Biochemist: The target is an archaeal ComEC/Rec2-related protein domain-containing protein.

Its sequence: MSPIQSLVVFILSLLLSQEVSKRDSTRIAGAILLVSLAYLSLYGPSALGFGLCIGSGWVLLNRATFQMFPQ

The starting nanobody, numbered sequentially rather than by an antibody scheme: QVQLVESGGALVQPGGSLRLSCAASGFTVSFNIVRWYRQAPGKEREWVATIGPIPDDIAYEDSVKGRFTISRDDARNTVYLQMNSLKPEDTAVYYCAKVYPVPGPYPPPVSWGQGTQVTVSS

Here is the predicted structure of the unmutated complex.
Amino acid sequence: MSPIQSLVVFILSLLLSQEVSKRDSTRIAGAILLVSLAYLSLYGPSALGFGLCIGSGWVLLNRATFQMFPQ
Amino acid sequence: QVQLVESGGALVQPGGSLRLSCAASGFTVSFNIVRWYRQAPGKEREWVATIGPIPDDIAYEDSVKGRFTISRDDARNTVYLQMNSLKPEDTAVYYCAKVYPVPGPYPPPVSWGQGTQVTVSS
Repeated sequence: MSPIQSLVVFILSLLLSQEVSKRDSTRIAGAILLVSLAYLSLYGPSALGFGLCIGSGWVLLNRATFQMFPQ
Repeated sequence: QVQLVESGGALVQPGGSLRLSCAASGFTVSFNIVRWYRQAPGKEREWVATIGPIPDDIAYEDSVKGRFTISRDDARNTVYLQMNSLKPEDTAVYYCAKVYPVPGPYPPPVSWGQGTQVTVSS
């Protein structure tokens, strides 16, 4: 996979992961994070795995921050 | 670079309505926590409302519940505060803030806008 193709896959998977993770609940974000971590563990570093992980992780971090520090 | 520009502040009579806007650049409002605060003359800045990325992540300070509504327009990257049934005690400079989520037990840092003056007086 070329460097440009890897960057595009990473960006698209990050954006998709963020959009899907924010739609409903923490459970969706958690599921994407766990699947992406398992994928990275089985197949090693990949643009898809990192994108999904970071995107879902960002939503979870913002959710946790909202719960702990609402004001 | 992160910027927040508040607008829409005005002089209104008690019982009136006003909508404030917080135009954001350098981040996407729908993926982040944005809050409204207000500061009356001679008083400490106080929290008013918060909107987060997940649909249920909306919260209000007790004195504004039922009167104020926080919302956002993702296409314009803008957060709004609709203020209804305004009272003289709502007179303040209103600020929006972007929250930087960091893990830990300490309050997260924020970036502030410049503020917009709301005055409720007869």

Structural biologist: Every structure and change in binding here is a computed prediction, not a measurement.

Biochemist: What happens when the binder's CDR3 loop takes Tyr106 to Ile?

Structural biologist: Predicted affinity is about the same. Either side chain only grazes the target's Phe69. Although binder Trp47 gains a hydrogen bond to the backbone of target Pro70, the starting design remains our baseline.

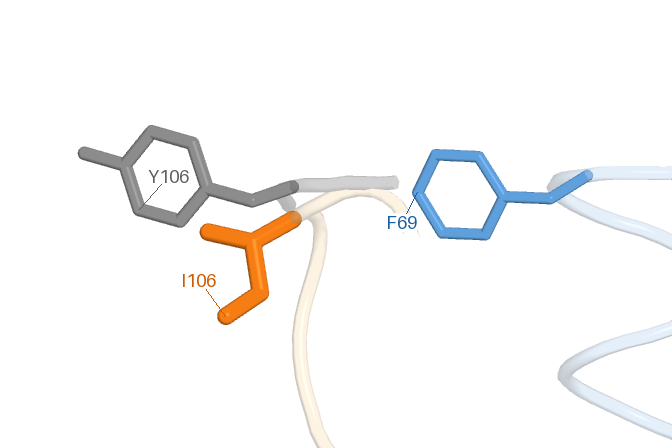
Tyr106 to Ile near target Phe69, with the old side chain gray, the new one orange and target residues blue. In every panel, a dashed line is a polar contact in that particular model; the text goes by what most predictions agree on, which may be fewer bonds.

Biochemist: What about Phe31 to Leu in CDR1, with Ile54 to Ala in CDR2?

Structural biologist: The modelled interface improves, and this mutant becomes the baseline. Leu31 gives up contact with target Glu19, keeps Gln18 and Lys22, and adds a backbone hydrogen bond to Asn62 alongside the one to Trp58. Ala54 leaves target Val59 but still rests against Arg63. Binder Arg72 also no longer sits close to the target's Lys22, which may ease repulsion between positive charges. Neither mutation can be credited alone.

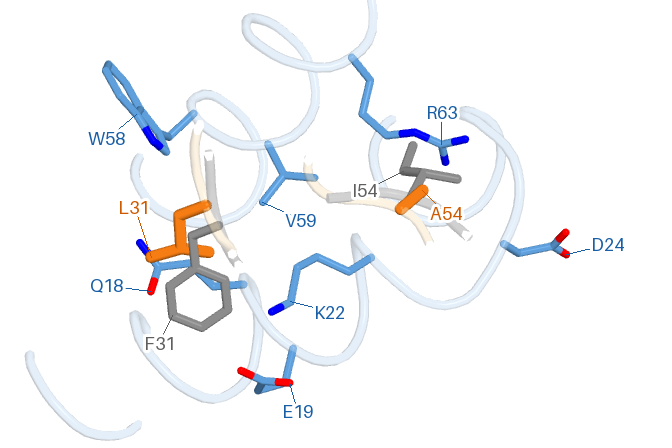
Phe31 to Leu and Ile54 to Ala, with target Gln18, Glu19, Lys22, Trp58, Val59 and Arg63.

Biochemist: And Pro107 to Lys in CDR3?

Structural biologist: It is level with the baseline by the score, so proline stays. Proline lies against target Phe69 while lysine hardly reaches it, suggesting that this contact is dispensable.

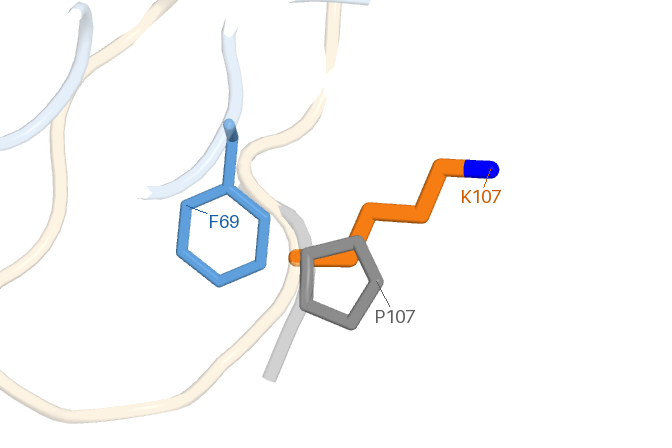
Pro107 to Lys beside target Phe69.

Biochemist: How does Val110 to Leu, in the same loop, fare?

Structural biologist: Predicted affinity is essentially unchanged, and valine is kept. Neither residue makes lasting contact with the target, so the extra carbon apparently has nothing to bury against.

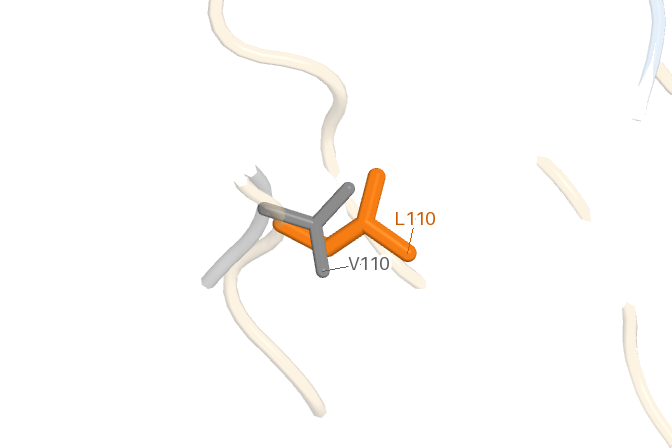
Val110 to Leu, with no target residue near enough to draw.

Biochemist: Suppose we combine Asn32 to Tyr in CDR1 with Thr50 to Phe in CDR2?

Structural biologist: That mutant is far inferior by the score, and cannot be placed reliably on the target. In the baseline, Asn32 skims target Trp58 and Asn62, while Thr50 sits against Phe66 and hydrogen-bonds to the Pro70 backbone. Phenylalanine lacks threonine's hydroxyl, and either new ring might crowd the interface.

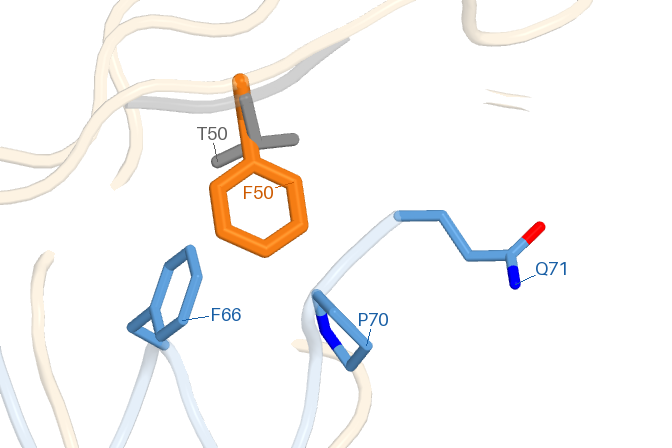
Thr50 to Phe overlaid on the baseline pose, with target Phe66, Pro70 and Gln71.

Biochemist: What does Gly104 to Tyr do in CDR3?

Structural biologist: The modelled interface is about as good as before, and glycine stays. Glycine lightly touches target Met68 and Phe69, whereas tyrosine brushes only Phe69, so the ring adds no real packing. Binder Pro103 loses its contact with target Leu61 at no evident cost.

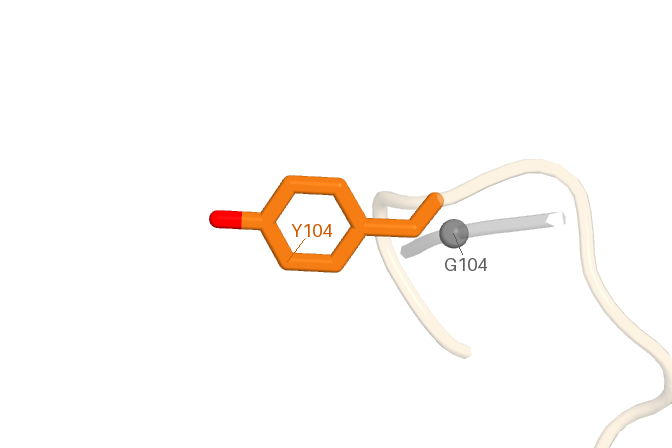
Gly104 to Tyr, with no target residue near enough to draw.

Biochemist: And Arg35 to Tyr in CDR1?

Structural biologist: Predicted affinity is lower. Arginine hydrogen-bonds to the backbone of target Phe69 and lies against Gln71. Tyrosine keeps both interactions and adds a bond to the Gln71 backbone, while binder Trp47 gains contact with target Pro70. The contacts don't explain the decline, but Arg35 stays.

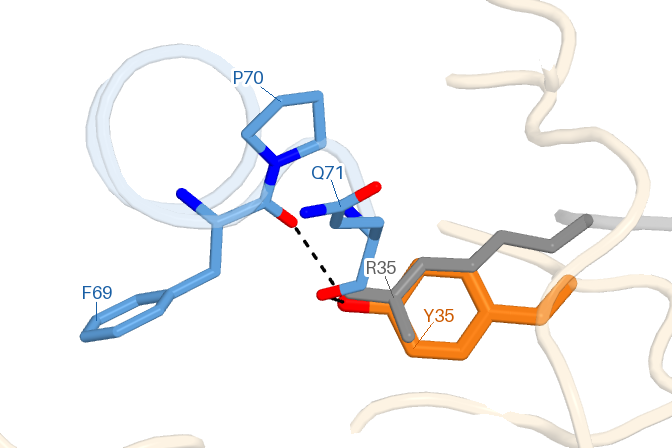
Arg35 to Tyr with target Phe69, Pro70 and Gln71.

Biochemist: How about Ala54 to Phe in CDR2, plus Tyr106 to Pro in CDR3?

Structural biologist: The pair is inferior by the score and is dropped. Where alanine meets only target Arg63, phenylalanine also reaches Asp24, Ser25, Thr26 and Val59. Pro106 settles against target Phe69, but binder Pro107 loses that residue, and binder Pro101 loses target Thr65. Covering a mostly polar patch with a nonpolar ring may be unfavorable, or the altered CDR3 packing may be responsible.

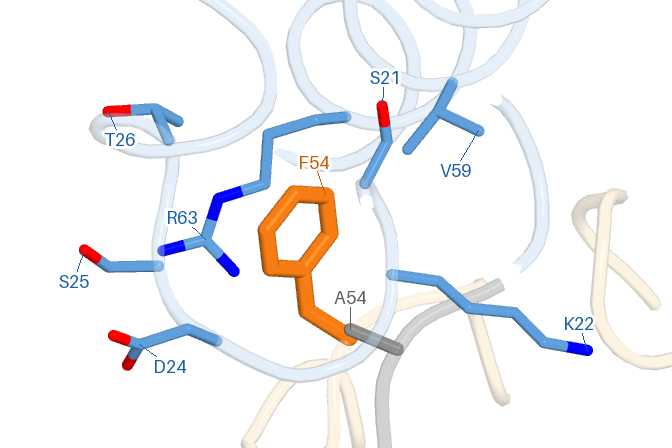
Ala54 to Phe with target Asp24, Ser25, Thr26, Val59 and Arg63.

Biochemist: What comes of Asp57 to Glu in CDR2?

Structural biologist: Predicted affinity is much higher, and Glu57 joins Leu31 and Ala54 in the baseline. Both acids form a salt bridge with target Arg63 and contact Phe66. Glutamate, one methylene longer, also packs along Arg63 and hydrogen-bonds to target Ser25. That reach seems to outweigh three losses: the bond from binder Leu31 to target Asn62, and the packing of binder Ala54 and Pro101 against target Arg63 and Thr65, respectively.

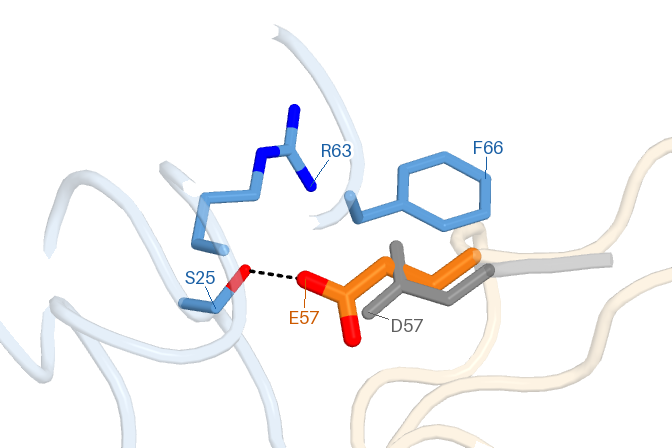
Asp57 to Glu with target Ser25, Arg63 and Phe66.

Biochemist: And Asn32 to His in CDR1, together with Pro53 to Asp in CDR2?

Structural biologist: The modelled interface deteriorates sharply, leaving no trustworthy arrangement of the complex. The baseline's Pro53 rests on target Asn62, which binder Asn32 also grazes. Aspartate replaces a rigid ring with a charge that may be costly to bury, and histidine adds bulk nearby. Either could be the cause.

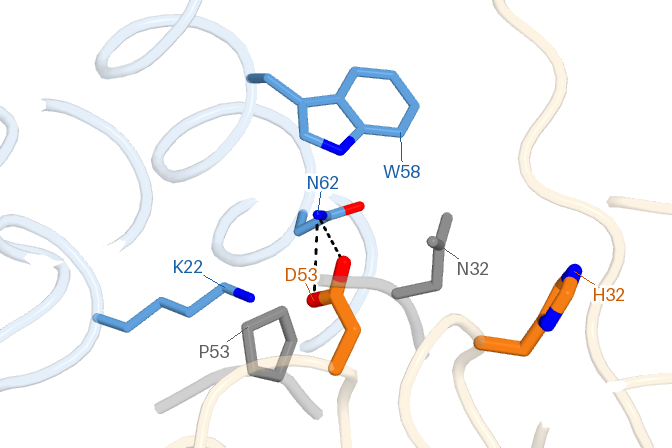
Pro53 to Asp and Asn32 to His, with target Lys22, Trp58 and Asn62.

Biochemist: What about Pro55 to Ala in CDR2 and Pro105 to Ala in CDR3?

Structural biologist: Together they give lower predicted affinity, so both prolines remain. Pro55 leans on target Arg23, whereas Ala55 merely brushes Lys22. Position 105 scarcely touches target Phe69 either way. Binder Pro101 and Tyr106 gain packing against target Thr65 and Phe69, respectively, but perhaps too little to offset the lost contact or looser loops.

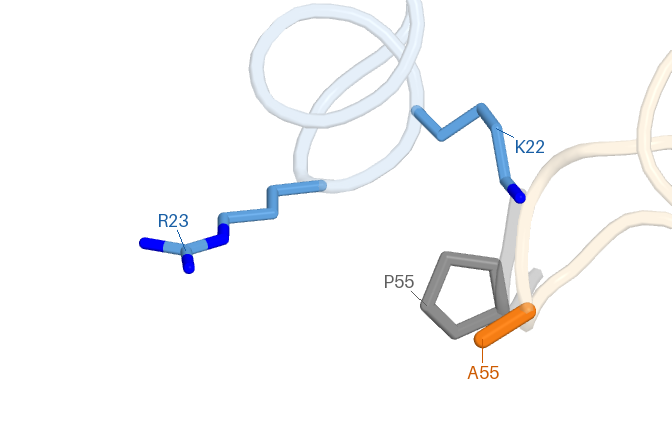
Pro55 to Ala with target Lys22 and Arg23.

Biochemist: How does Pro101 to Trp in CDR3 turn out?

Structural biologist: By the score it is greatly inferior, and its placement on the target is uncertain. Proline nestles against the target's helical residues Trp58, Leu61 and Asn62. A bulky indole probably cannot fit there, and the loop also loses proline's backbone restraint.

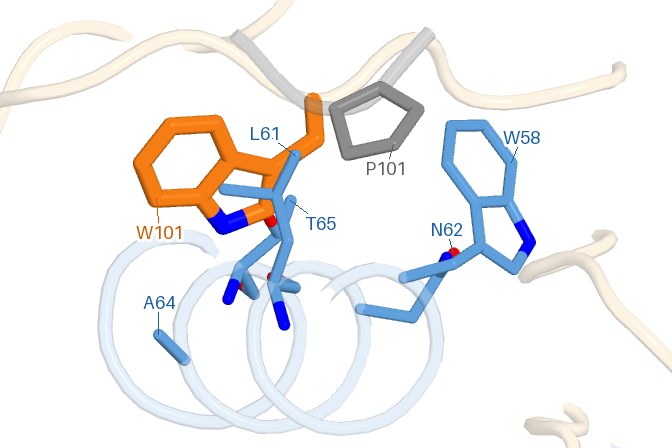
Pro101 to Trp overlaid on the baseline pose, with target Trp58, Leu61, Asn62 and Thr65.

Biochemist: And Asp56 to Tyr in CDR2?

Structural biologist: Predicted affinity is far lower, with no dependable bound structure. Asp56 forms a salt bridge with target Arg63, as its neighbor Glu57 does. A large, neutral tyrosine cannot replace that pairing, which suggests this second acid matters.

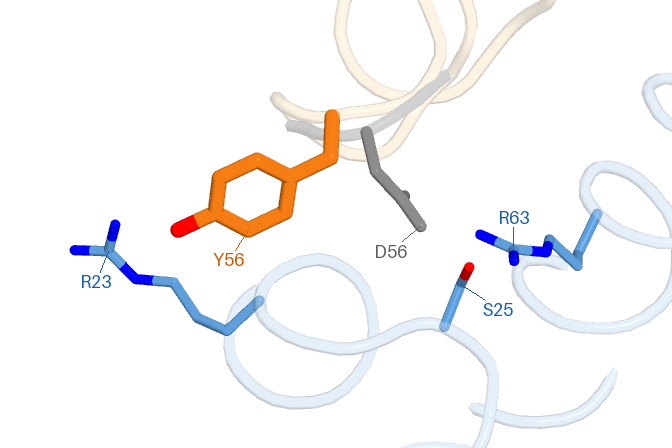
Asp56 to Tyr overlaid on the baseline pose, with target Arg23, Ser25 and Arg63.

Biochemist: What if Asn32 to Phe in CDR1 accompanies Gly104 to Ile in CDR3?

Structural biologist: The modelled interface deteriorates badly, and the binder shifts position. Phe32 finds no stable contact, and Ile104 grazes target Thr65 instead of Met68 and Phe69. New contacts appear elsewhere, but binder Ser30 loses its hydrogen bond to target Lys22, and binder Leu31 loses its hold on target Gln18 and Trp58. All three mutants that enlarge Asn32 fare very poorly, hinting at limited room, though each carries a second mutation.

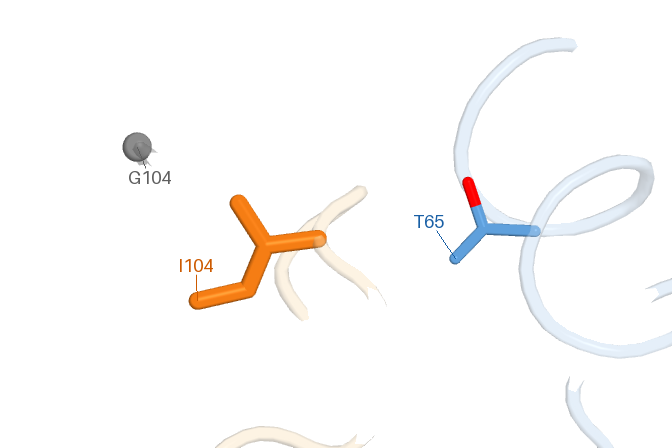
Gly104 to Ile near target Thr65, with the baseline binder overlaid on the mutant's pose.

Biochemist: What does Pro108 to Met do in CDR3?

Structural biologist: It leaves predicted affinity much lower. Methionine still meets target Thr65 and Phe69, but binder Pro103 comes off target Leu61, and binder Pro107 off Phe69. A new hydrogen bond from binder Trp47 to the target's Pro70 backbone doesn't compensate. Pro108 probably shapes the loop so that its neighbors can pack.

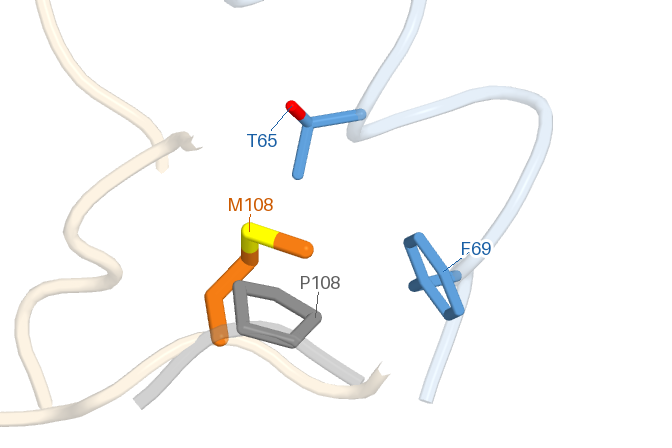
Pro108 to Met with target Thr65 and Phe69.

Biochemist: How about Ile33 to Thr in CDR1, with Val99 to Ile in CDR3?

Structural biologist: This mutant is inferior by the score. Ile33 spans target Asn62, Thr65 and Phe66, while threonine offers just a hydrogen bond to Asn62. Position 99 only skims target Thr65 in both designs, so the lost nonpolar packing at 33 is the likelier cause, though it isn't isolated.

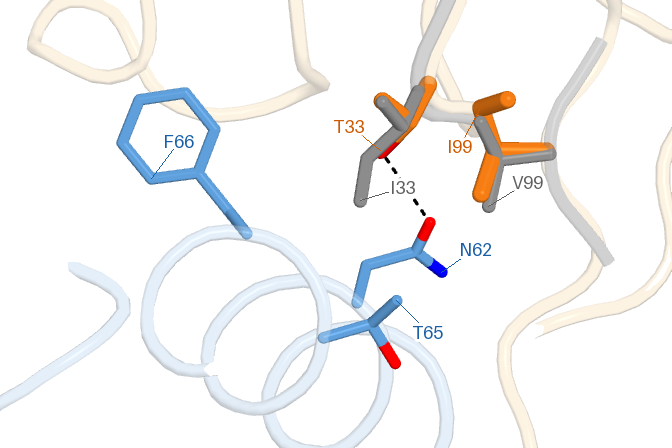
Ile33 to Thr and Val99 to Ile, with target Asn62, Thr65 and Phe66.

Biochemist: And Glu57 to Ser in CDR2, with Val99 to Tyr in CDR3?

Structural biologist: The modelled interface deteriorates severely, and no credible pose emerges. Serine is short and uncharged, so it cannot reproduce glutamate's salt bridge to target Arg63 and may miss Ser25 and Phe66. Tyrosine might also crowd target Thr65, which valine only brushes.

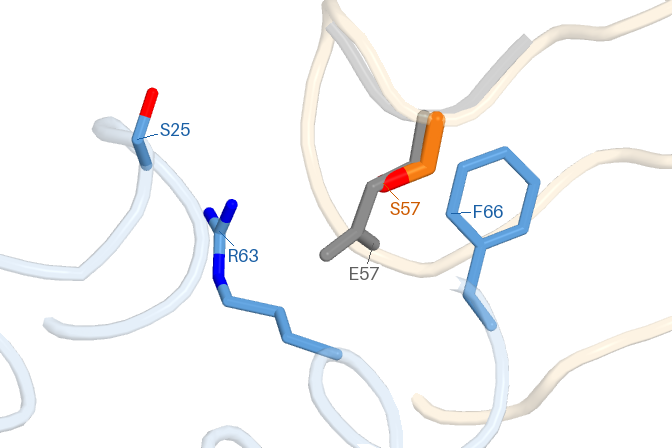
Glu57 to Ser overlaid on the baseline pose, with target Ser25, Arg63 and Phe66.

Biochemist: What happens with Pro55 to Gln and Ala59 to Val, both in CDR2?

Structural biologist: Predicted affinity is lower than the baseline's. Gln55 trades proline's packing against target Arg23 for a glancing contact with Lys22, while Val59 meets target Phe66 as alanine does. Binder Glu57 also loses its hydrogen bond to target Ser25. Both mutants lacking Pro55 decline, so its ring may help position the loop, although neither changes it alone.

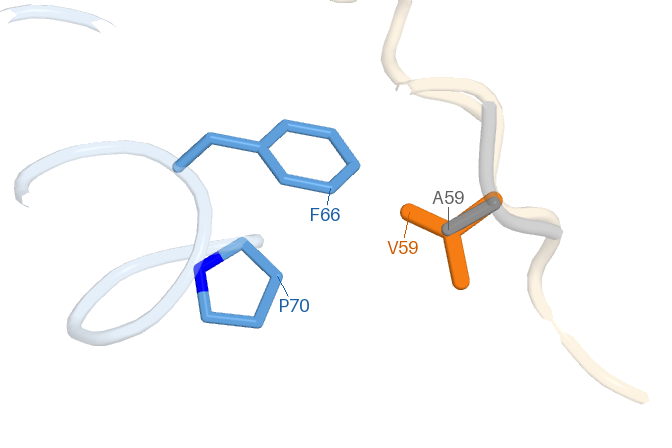
Ala59 to Val with target Phe66 and Pro70.

Biochemist: Which design is best overall?

Structural biologist: The one carrying Phe31 to Leu, Ile54 to Ala and Asp57 to Glu. Its predicted affinity is far higher than the starting design's, and its interface is modelled with confidence.

Its sequence: QVQLVESGGALVQPGGSLRLSCAASGFTVSLNIVRWYRQAPGKEREWVATIGPAPDEIAYEDSVKGRFTISRDDARNTVYLQMNSLKPEDTAVYYCAKVYPVPGPYPPPVSWGQGTQVTVSS

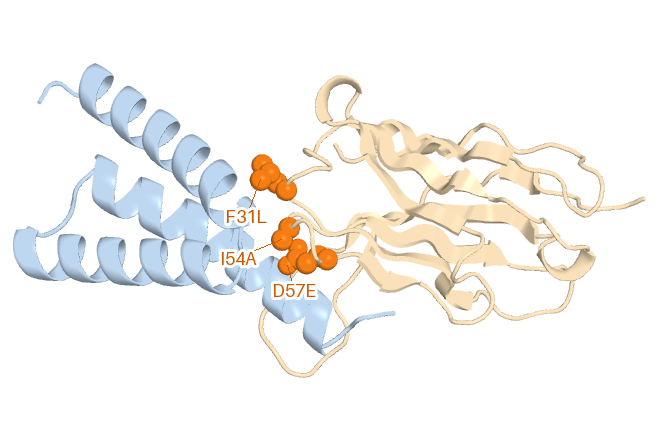
The whole final complex, with the target pale blue, the binder pale orange and side chains that differ from the start as orange spheres.

Biochemist: So what does this target want from a binder?

Structural biologist: The predictions favor acids at binder positions 56 and 57 to pair with target Arg63, with glutamate's length at 57 to reach target Ser25. They favor nonpolar packing along the target's stretch from Trp58 to Phe69, supplied by binder Ile33 and especially the compact, rigid Pro101 and Pro108. Arginine is preferred to tyrosine at 35, facing the target's C-terminal end, and Leu31 with Ala54 is favored as a pair.

With less certainty, since the evidence comes from double mutants, they favor keeping the binder's small, polar Asn32 and Thr50, along with Pro53 and Pro55. Single mutations at 104, 106, 107 and 110 make little difference. The predictions argue against removing either acid or putting large aromatic rings into closely fitted positions, and extra contacts alone are no guarantee of a better design.